Q: The target is a death domain-containing protein from Hypocreomycetidae fungi.

Its sequence is: MPPLPVNMREAAQAFSRILTDTNIEHAFIGGFALNLLGSNRETLDIDVEVAMDDANPNELRPHLVQLLREADQRFIISDLKLFFVPKNDQWELRVPIETLVRGMLGLPRRFSILRPGDGSIPILHPGVLILTKMKRSCQYIGSTRPQSVVKFNSDVRDIVYLLHWLQDHGKKIDFISYDAASPERLYEAVRQMRAHWAYRDDSTTVQMLDDVLEKSDKATIMSN

The starting design, a 63-residue minibinder, is: MRELTEEEKERSKRGLALLEKIFDGVPTDDYTKEDWDLVFYHAAVLIRYQGISARYILDQLFP

Folding the sequences together gives this model.
């Protein structure tokens, strides 16, 4: 698998430096975060969760964009979307960046951070990141829509990658650091994913999941 | 841009709350047409003013 494209790494580094310099907490998420952990999945854009707790949601984006553009002219708005364009103005190398507000839309309300590689790019820790994937993927169980099946399979591959990562690093799924607005729904998402693999007789994946659950979390999932 | 009326603010809060439940996986069997109108209106606001991809939201709305 080829390494992460230079333009995507540059975009994330520039974004993170600017937010760090202005004391704005953030964490990269989604498929880009998986790539930074060594996954070879294809990723076309960058997703980043940003802590802007006292901002009007309708004003968050203009303030963030102004901050970015004042610090680095490679950040561009086109058709209401944020892009990073490498320094030689090659539009074809543009990196789409999607910003999400911490704790909104079922996202974690607290950042648990890992800094893979050279430490320049903060991601959600895999113990929290895996929960964001399960929360979405459980919605697709049993869907017959082709687009949903593709997304489900992609999410499952990402989840299995993260299960292996947690095992290899002696880490656990971290419900506490996720700090979900509705913890019961987060446990239910994991319960549904576990039941899915159990129904398919995928005992290997069930065991990997059980091995990376804290005893109390496993008890909650099994109690129904 | 004018200030929102109290009614408009309340409708925006309701739309966000309904959308947040969907992202939490809460069943929507009891959503009325008005509830869905509020959900789609607020989703459009997020896409327009927050730059959230339509795909990100629509994938959740149509699993």
């Amino acid at each position: 698998m080829p390494p992460l494209p230079v333009n995507m790494r540059e975009a994330a580094q520039a974004f993170s430096r600017i937010l760090t310099d202005t004391n704005i907490e953030h964490a990269f998420i989604g498929g880009f975060a998986l790539n930074l952990l060594g996954s070879n999945r294809e990723t076309l854009d960058i997703d980043v969760e940003v802590a802007m707790d006292d901002a009007n949601p309708n004003e968050l984006r203009p303030h963030l964009v102004q901050l970015l553009r004042e610090a680095d002219q490679r950040f561009i708005i086109s058709d209401l979307k944020l892009f990073f364009v490498p320094k030689n103005d090659q539009w074809e190398l543009r990196v789409p960046i999607e910003t999400l507000v911490r704790g909104m839309l079922g996202l974690p309300r607290r950042f648990s951070i890992l800094r893979p590689g050279d430490g320049s790019i903060p991601i959600l820790h895999p113990g929290v990141l895996i929960l964001t994937k399960m929360k979405r993927s459980c919605q697709y169980i049993g869907s017959t829509r082709p687009q949903s099946v593709v997304k489900f399979n992609s999410d499952v591959r990402d989840i299995v990658y993260l299960l292996h990562w947690l095992q290899d690093h002696g880490k656990k799924i971290d419900f506490i650091s996720y700090d979900a607005a509705s913890p019961e729904r987060l446990y239910e998402a994991v319960r549904q994913m576990r039941a899915h693999w159990a129904y398919r007789d995928d005992s290997t994946t069930v065991q990997m999941l059980d091995d990376v659950l804290e005893k109390s979390d496993k008890a909650t999932i099994m109690s129904n | 841009m004018r200030e929102l009326t109290e009614e408009e603010k309340e409708r925006s809060k309701r739309g966000l709350a309904l959308l947040e439940k969907i992202f939490d996986g809460v069943p929507t069997d009891d959503y009325t047409k008005e509830d869905w109108d509020l959900v789609f209106y607020h989703a459009a606001v997020l896409i327009r003013y927050q730059g959230i991809s339509a795909r990100y939201i629509l994938d959740q709305l149509f699993p």

What is the site like?

A: It has a hydrophobic patch formed by target L100, M104 and L105, the acidic D47 and E98, and a polar, largely basic stretch from K135 to K151 that includes Y140. The binder meets it with three helices and their loops. All structures and outcomes here come from computational prediction, with nothing measured in an experiment.

Q: What happens with D to M at position 59 and L to I at position 61?

A: In binder helix 3, D59 forms a salt bridge with target K151 and a backbone hydrogen bond to Y140, while L61 has no lasting contact. The pair is predicted to stabilize the complex and becomes the best design so far. M59 lies against target Y140, Q147 and K151, I61 stays free, and binder Q60 gains a hydrogen bond to target Y140. Flexible nonpolar packing may repay the lost salt bridge, though neither mutation is isolated.

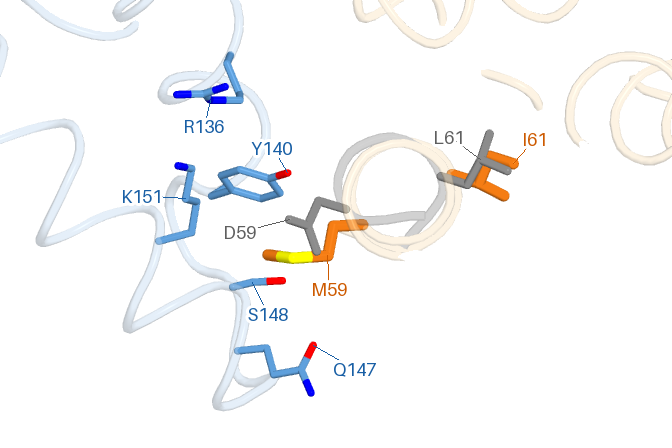
D to M at position 59 and L to I at position 61, with old side chains gray, new ones orange and target residues, including Y140 and K151, blue. Throughout, dashed lines are the polar contacts of just the one model drawn; the description keeps to bonds found in a majority of the models.

Q: What about I to V at position 22, L to Q at position 46 and Y to P at position 49?

A: I22 grazes target Q139, L46 rests on L105, and Y49 on N58. This variant is predicted to destabilize the complex severely, leaving no reliable placement of the binder. Proline may disrupt helix 2, and glutamine may suit the hydrophobic patch poorly.

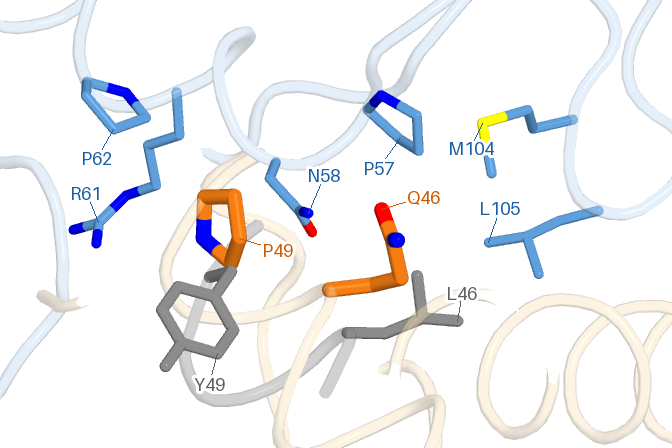
Y to P at position 49 and L to Q at position 46, near target N58 and L105.

Q: And E to N at position 20 with M to N at position 59?

A: E20 hydrogen-bonds to the backbone of target L105 and G106, and M59 meets Y140, Q147 and K151. Destabilization is predicted. Of those partners, N20 keeps only L105 and N59 only Y140, so asparagine may be too short, despite new contacts elsewhere.

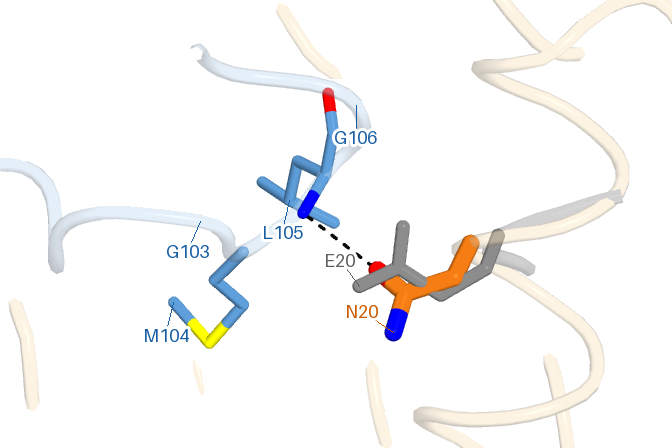
E to N at position 20, beside target L105 and G106.

Q: How do R to I at position 48 and Q to K at position 60 fare?

A: R48 brushes target L80, and Q60 hydrogen-bonds to Y140. Together the mutations are predicted to destabilize the complex greatly. I48 settles against target L80, while K60 trades Y140 for Q139 and R136. A positive charge beside that arginine may be costly.

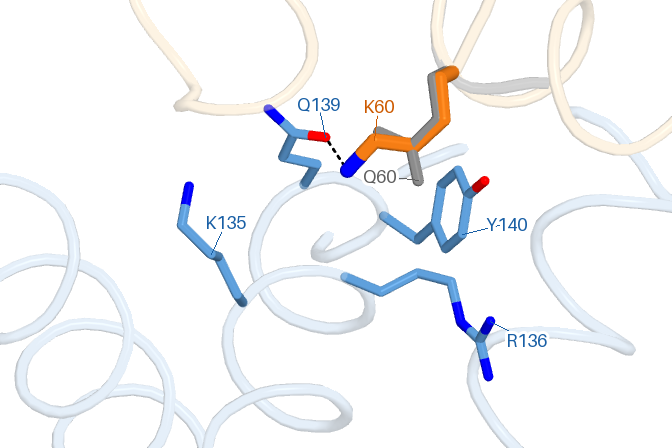
Q to K at position 60, with target R136, Q139 and Y140.

Q: What of Y to L at position 49 and M to Y at position 59?

A: Y49 leans on target N58, and M59 on Y140, Q147 and K151. The complex is predicted to be less stable. L49 only skims target R61, Y59 misses K151, and binder Q60 loses its bond to Y140. A rigid ring may fit less well than methionine.

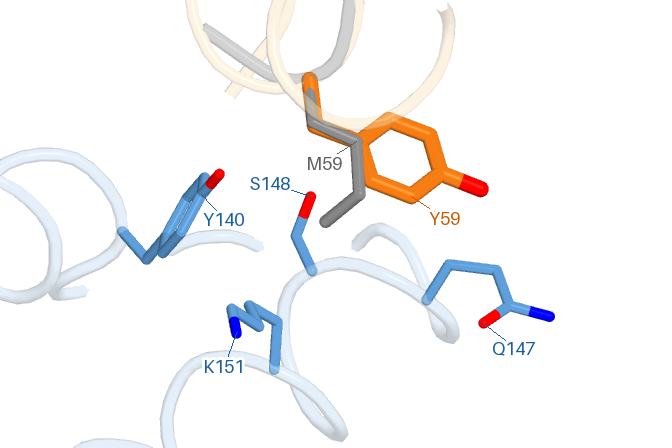
M to Y at position 59, among target Y140, Q147 and K151.

Q: What follows from Y to R at position 49 and Y to R at position 56?

A: Y49 contacts target N58, while Y56, in helix 3, hardly reaches E98 and R136. These mutations are predicted to stabilize the complex, and both enter the best design so far. R49 makes only faint contacts, but R56 forms salt bridges with target D47 and E98 and lies along L100. Pairing with those acids plausibly outweighs repulsion from nearby target R136, although the two mutations are not separated.

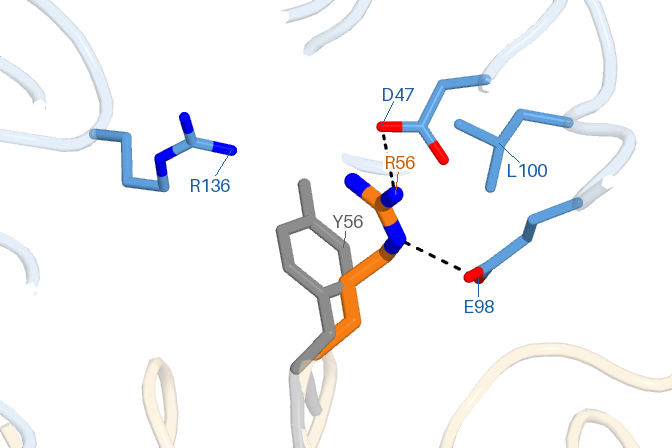
Y to R at position 56, with target D47, E98, L100 and R136.

Q: How about L to F at position 19, F to Q at position 23 and R to P at position 56?

A: L19 and F23, in helix 1, press on target L105, and R56 pairs with D47 and E98. A large destabilization is predicted, with no dependable bound arrangement. Losing an aromatic contact, removing the salt bridges and putting proline in helix 3 could each contribute.

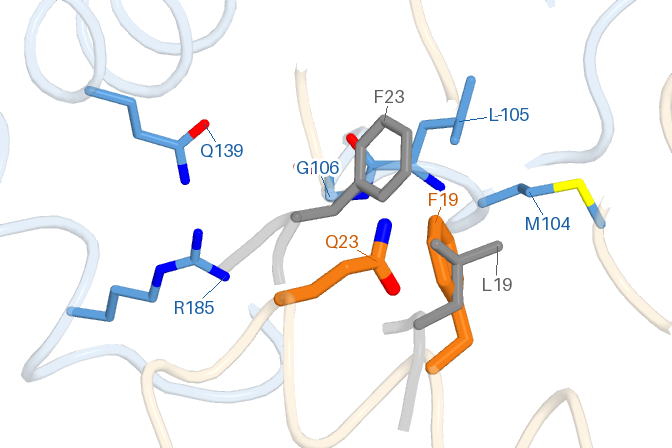
F to Q at position 23 and L to F at position 19, near target L105 and Q139.

Q: And Y to T at position 41, R to Y at position 49 and A to P at position 54?

A: Binder Y41 and A54 have no persistent partners, and R49 lightly touches target N58, R61 and P62. Predicted stability is essentially unchanged, so the best design so far stays. Y49 makes the same light contacts and the others remain free, which may explain the tolerance.

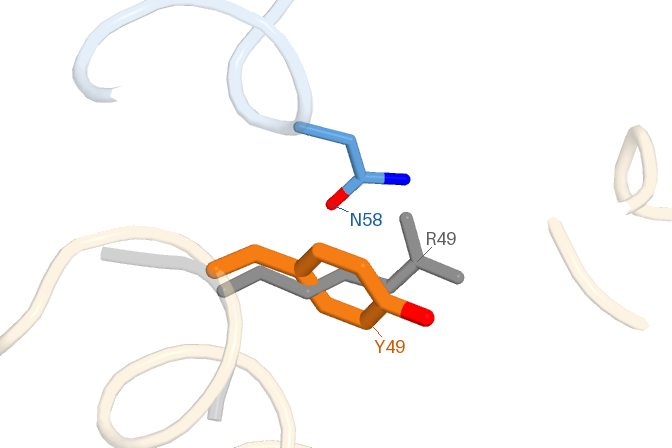
R to Y at position 49, beside target N58.

Q: What comes of F to K at position 23 with G to Q at position 51?

A: F23 sits on target L105 and bonds through its backbone to Q139; G51, in a loop, skims target R61, L80 and E98. The pair is predicted to destabilize the complex sharply, and the binder's position becomes uncertain. Lysine probably suits the hydrophobic contact badly, and the loop may need glycine's flexibility.

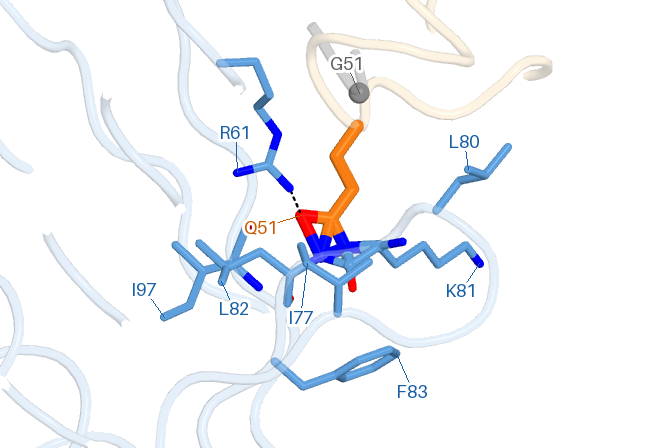
G to Q at position 51, near target R61 and L80.

Q: What about E to Q at position 20 and V to G at position 26?

A: E20 touches target M104 and bonds to the backbone of L105 and G106, while V26 grazes R185. This is predicted to destabilize the complex. Q20 loses those hydrogen bonds, and binder D24 and G25 lose theirs to target R185. A carboxylate may accept backbone bonds better than an amide, and glycine may loosen the loop.

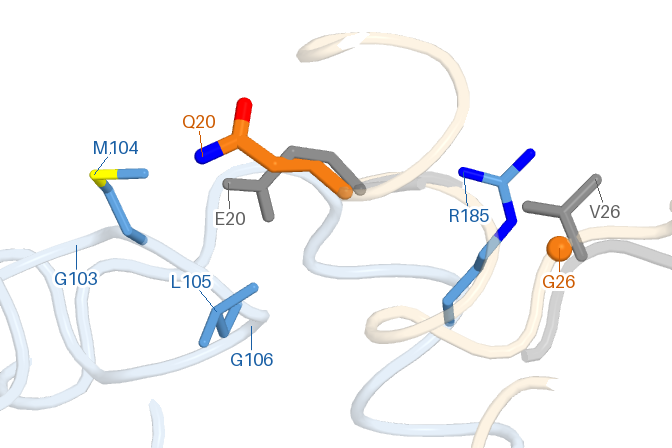
E to Q at position 20 and V to G at position 26, with target L105, G106 and R185.

Q: And L to W at position 19 with Q to T at position 60?

A: L19 rests on target L105, and Q60 now hydrogen-bonds to Q139 and Y140. The prediction is a less stable complex. Both new residues scarcely reach those partners, and binder L46 also leaves target L105. Tryptophan may be too bulky and threonine too short.

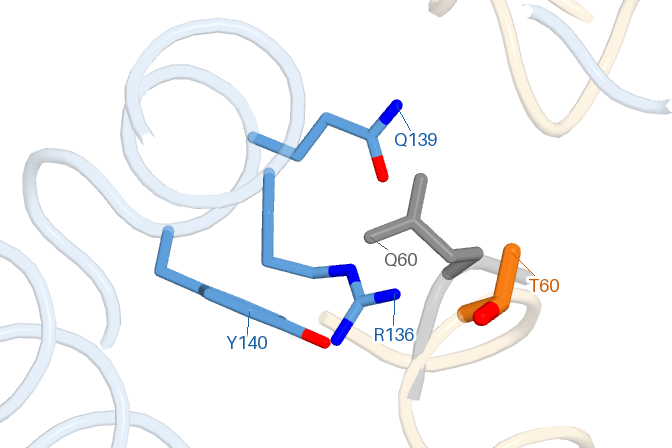
Q to T at position 60, beside target Q139 and Y140.

Q: How do G to Q at position 51, R to W at position 56 and F to D at position 62 compare?

A: G51 lies loosely by target R61, R56 pairs with D47 and E98, and the backbone of F62 bonds to R145. The variant is predicted to destabilize the complex strongly. Q51 gains a backbone bond to target R61, D62 a salt bridge with R145, and W56 covers L100 and L105. These contacts seemingly cannot offset losing the arginine's salt bridges or the loop's glycine.

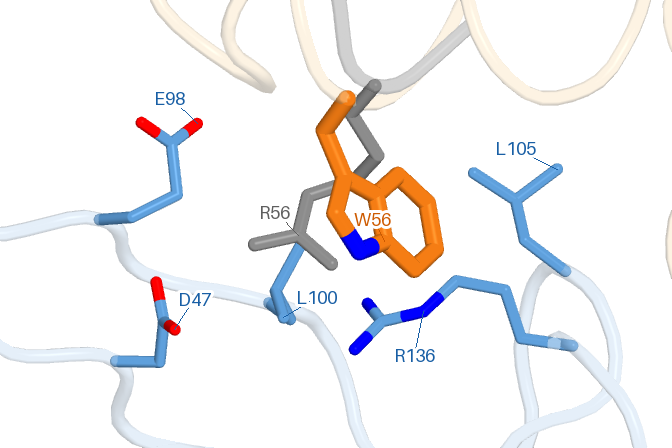
R to W at position 56, with target D47, E98, L100 and L105.

Q: What about just R to Y at position 49 and A to P at position 54?

A: R49 brushes target N58, R61 and P62, and A54 has no regular partner. Predicted stability holds level, and neither mutation is kept. Y49 grazes target R61 and P62, while P54 stays clear, suggesting that both are peripheral.

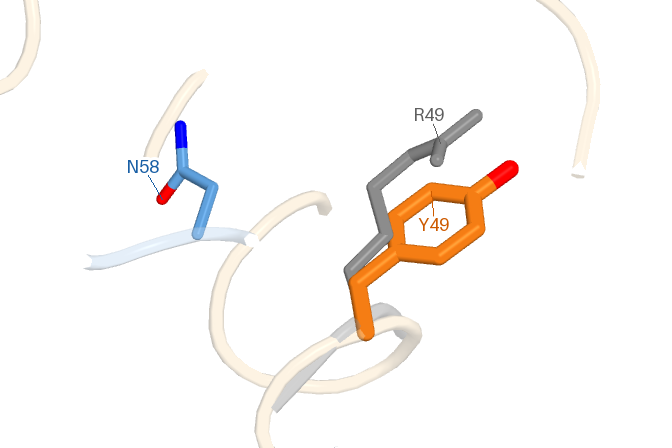
R to Y at position 49, near target N58.

Q: And R to Y at position 49 with I to V at position 52?

A: R49 has those same faint contacts, and I52, in the loop, lies against target L100. The pair is predicted to make little difference and is not carried forward. V52 meets target L100 and L105, while binder Q50 loses a backbone bond to R61. The smaller hydrophobic side chain appears adequate.

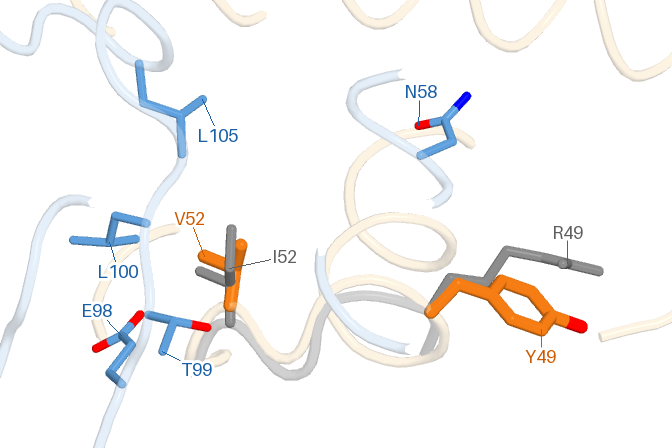
I to V at position 52 and R to Y at position 49, with target N58, L100 and L105.

Q: What happens with L to Q at position 4, P to D at position 27 and Q to N at position 60?

A: L4 contacts target N58, P27 has no steady partner, and Q60 bonds to Q139 and Y140. Heavy destabilization is predicted, without a trustworthy bound structure. Asparagine may fall short of glutamine's partners, but the two loop mutations could also matter.

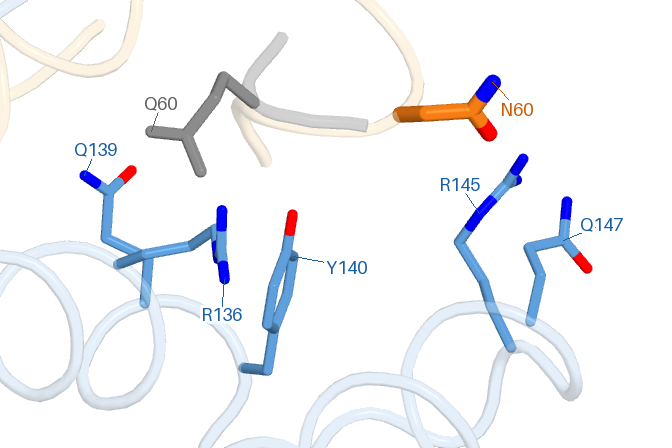
Q to N at position 60, overlaid on the earlier design's pose near target Q139 and Y140.

Q: What of P to A at position 27, R to N at position 49 and R to H at position 56?

A: Binder P27 and R49 have little or no contact, whereas R56 engages target D47, E98 and L100. These mutations are predicted to destabilize the complex greatly, and the binder cannot be placed with confidence. Histidine, shorter and mostly neutral, probably cannot replace the salt bridges.

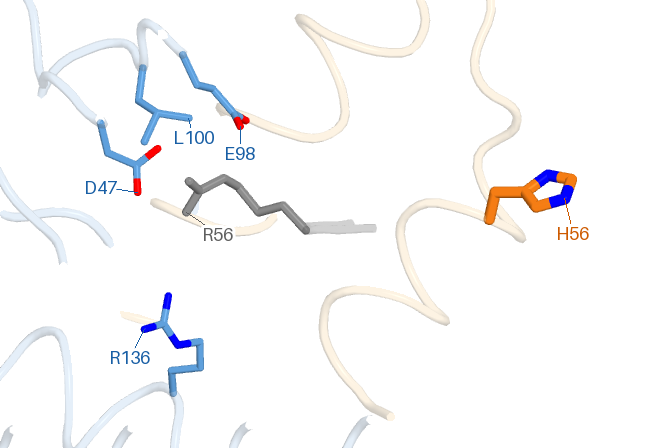
R to H at position 56, overlaid on the earlier design's pose near target D47 and E98.

Q: And A to P at position 17, R to Y at position 49 and A to P at position 54?

A: Neither A17, in helix 1, nor A54 has a lasting contact, and R49 skims target N58, R61 and P62. The combination is predicted to stabilize the complex and becomes the best design so far. Neither proline engages the target, Y49 remains marginal, and binder L46, I52 and S53 lose contacts. Since the other two mutations are neutral as a pair, P17 appears decisive in this setting, but the contacts do not explain why.

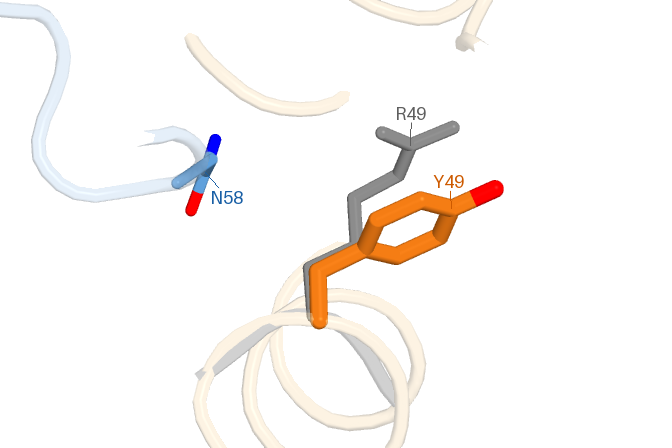
R to Y at position 49, next to target N58.

Q: Which design is best overall?

A: That variant, whose predicted complex is far more stable than the starting one and has a confidently modelled interface. It carries P17, P54, R56, M59 and I61, with position 49 back to tyrosine.

Its sequence is: MRELTEEEKERSKRGLPLLEKIFDGVPTDDYTKEDWDLVFYHAAVLIRYQGISPRRILMQIFP

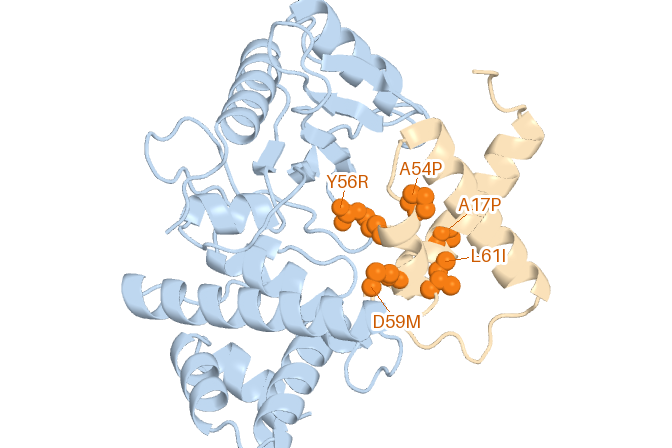
The whole final complex, with the target pale blue, the binder pale orange and side chains that differ from the start as orange spheres.

Q: What does this target want from a binder?

A: In helix 3, the predictions favor arginine at position 56 for target D47 and E98, flexible methionine at 59 against Y140, Q147 and K151, and glutamine at 60 to bond with Y140. In helix 1, they favor glutamate at 20 for the backbone of target L105 and G106, and hydrophobic leucine at 19 and phenylalanine at 23 near L105. The best design also pairs binder D24 with target K135 and holds R185 with the adjoining loop.

Binder position 49 accepts tyrosine or arginine, and 52 isoleucine or valine. The predictions disfavor polar replacements at 23 and 46, shorter side chains at 20 and 60, lysine at 60, and losing R56 or G51, though these lessons all rest on combined mutations. Proline depends on location: it appears at 17 and 54 in the best design, but at 49 and 56 only in variants predicted to be much less stable.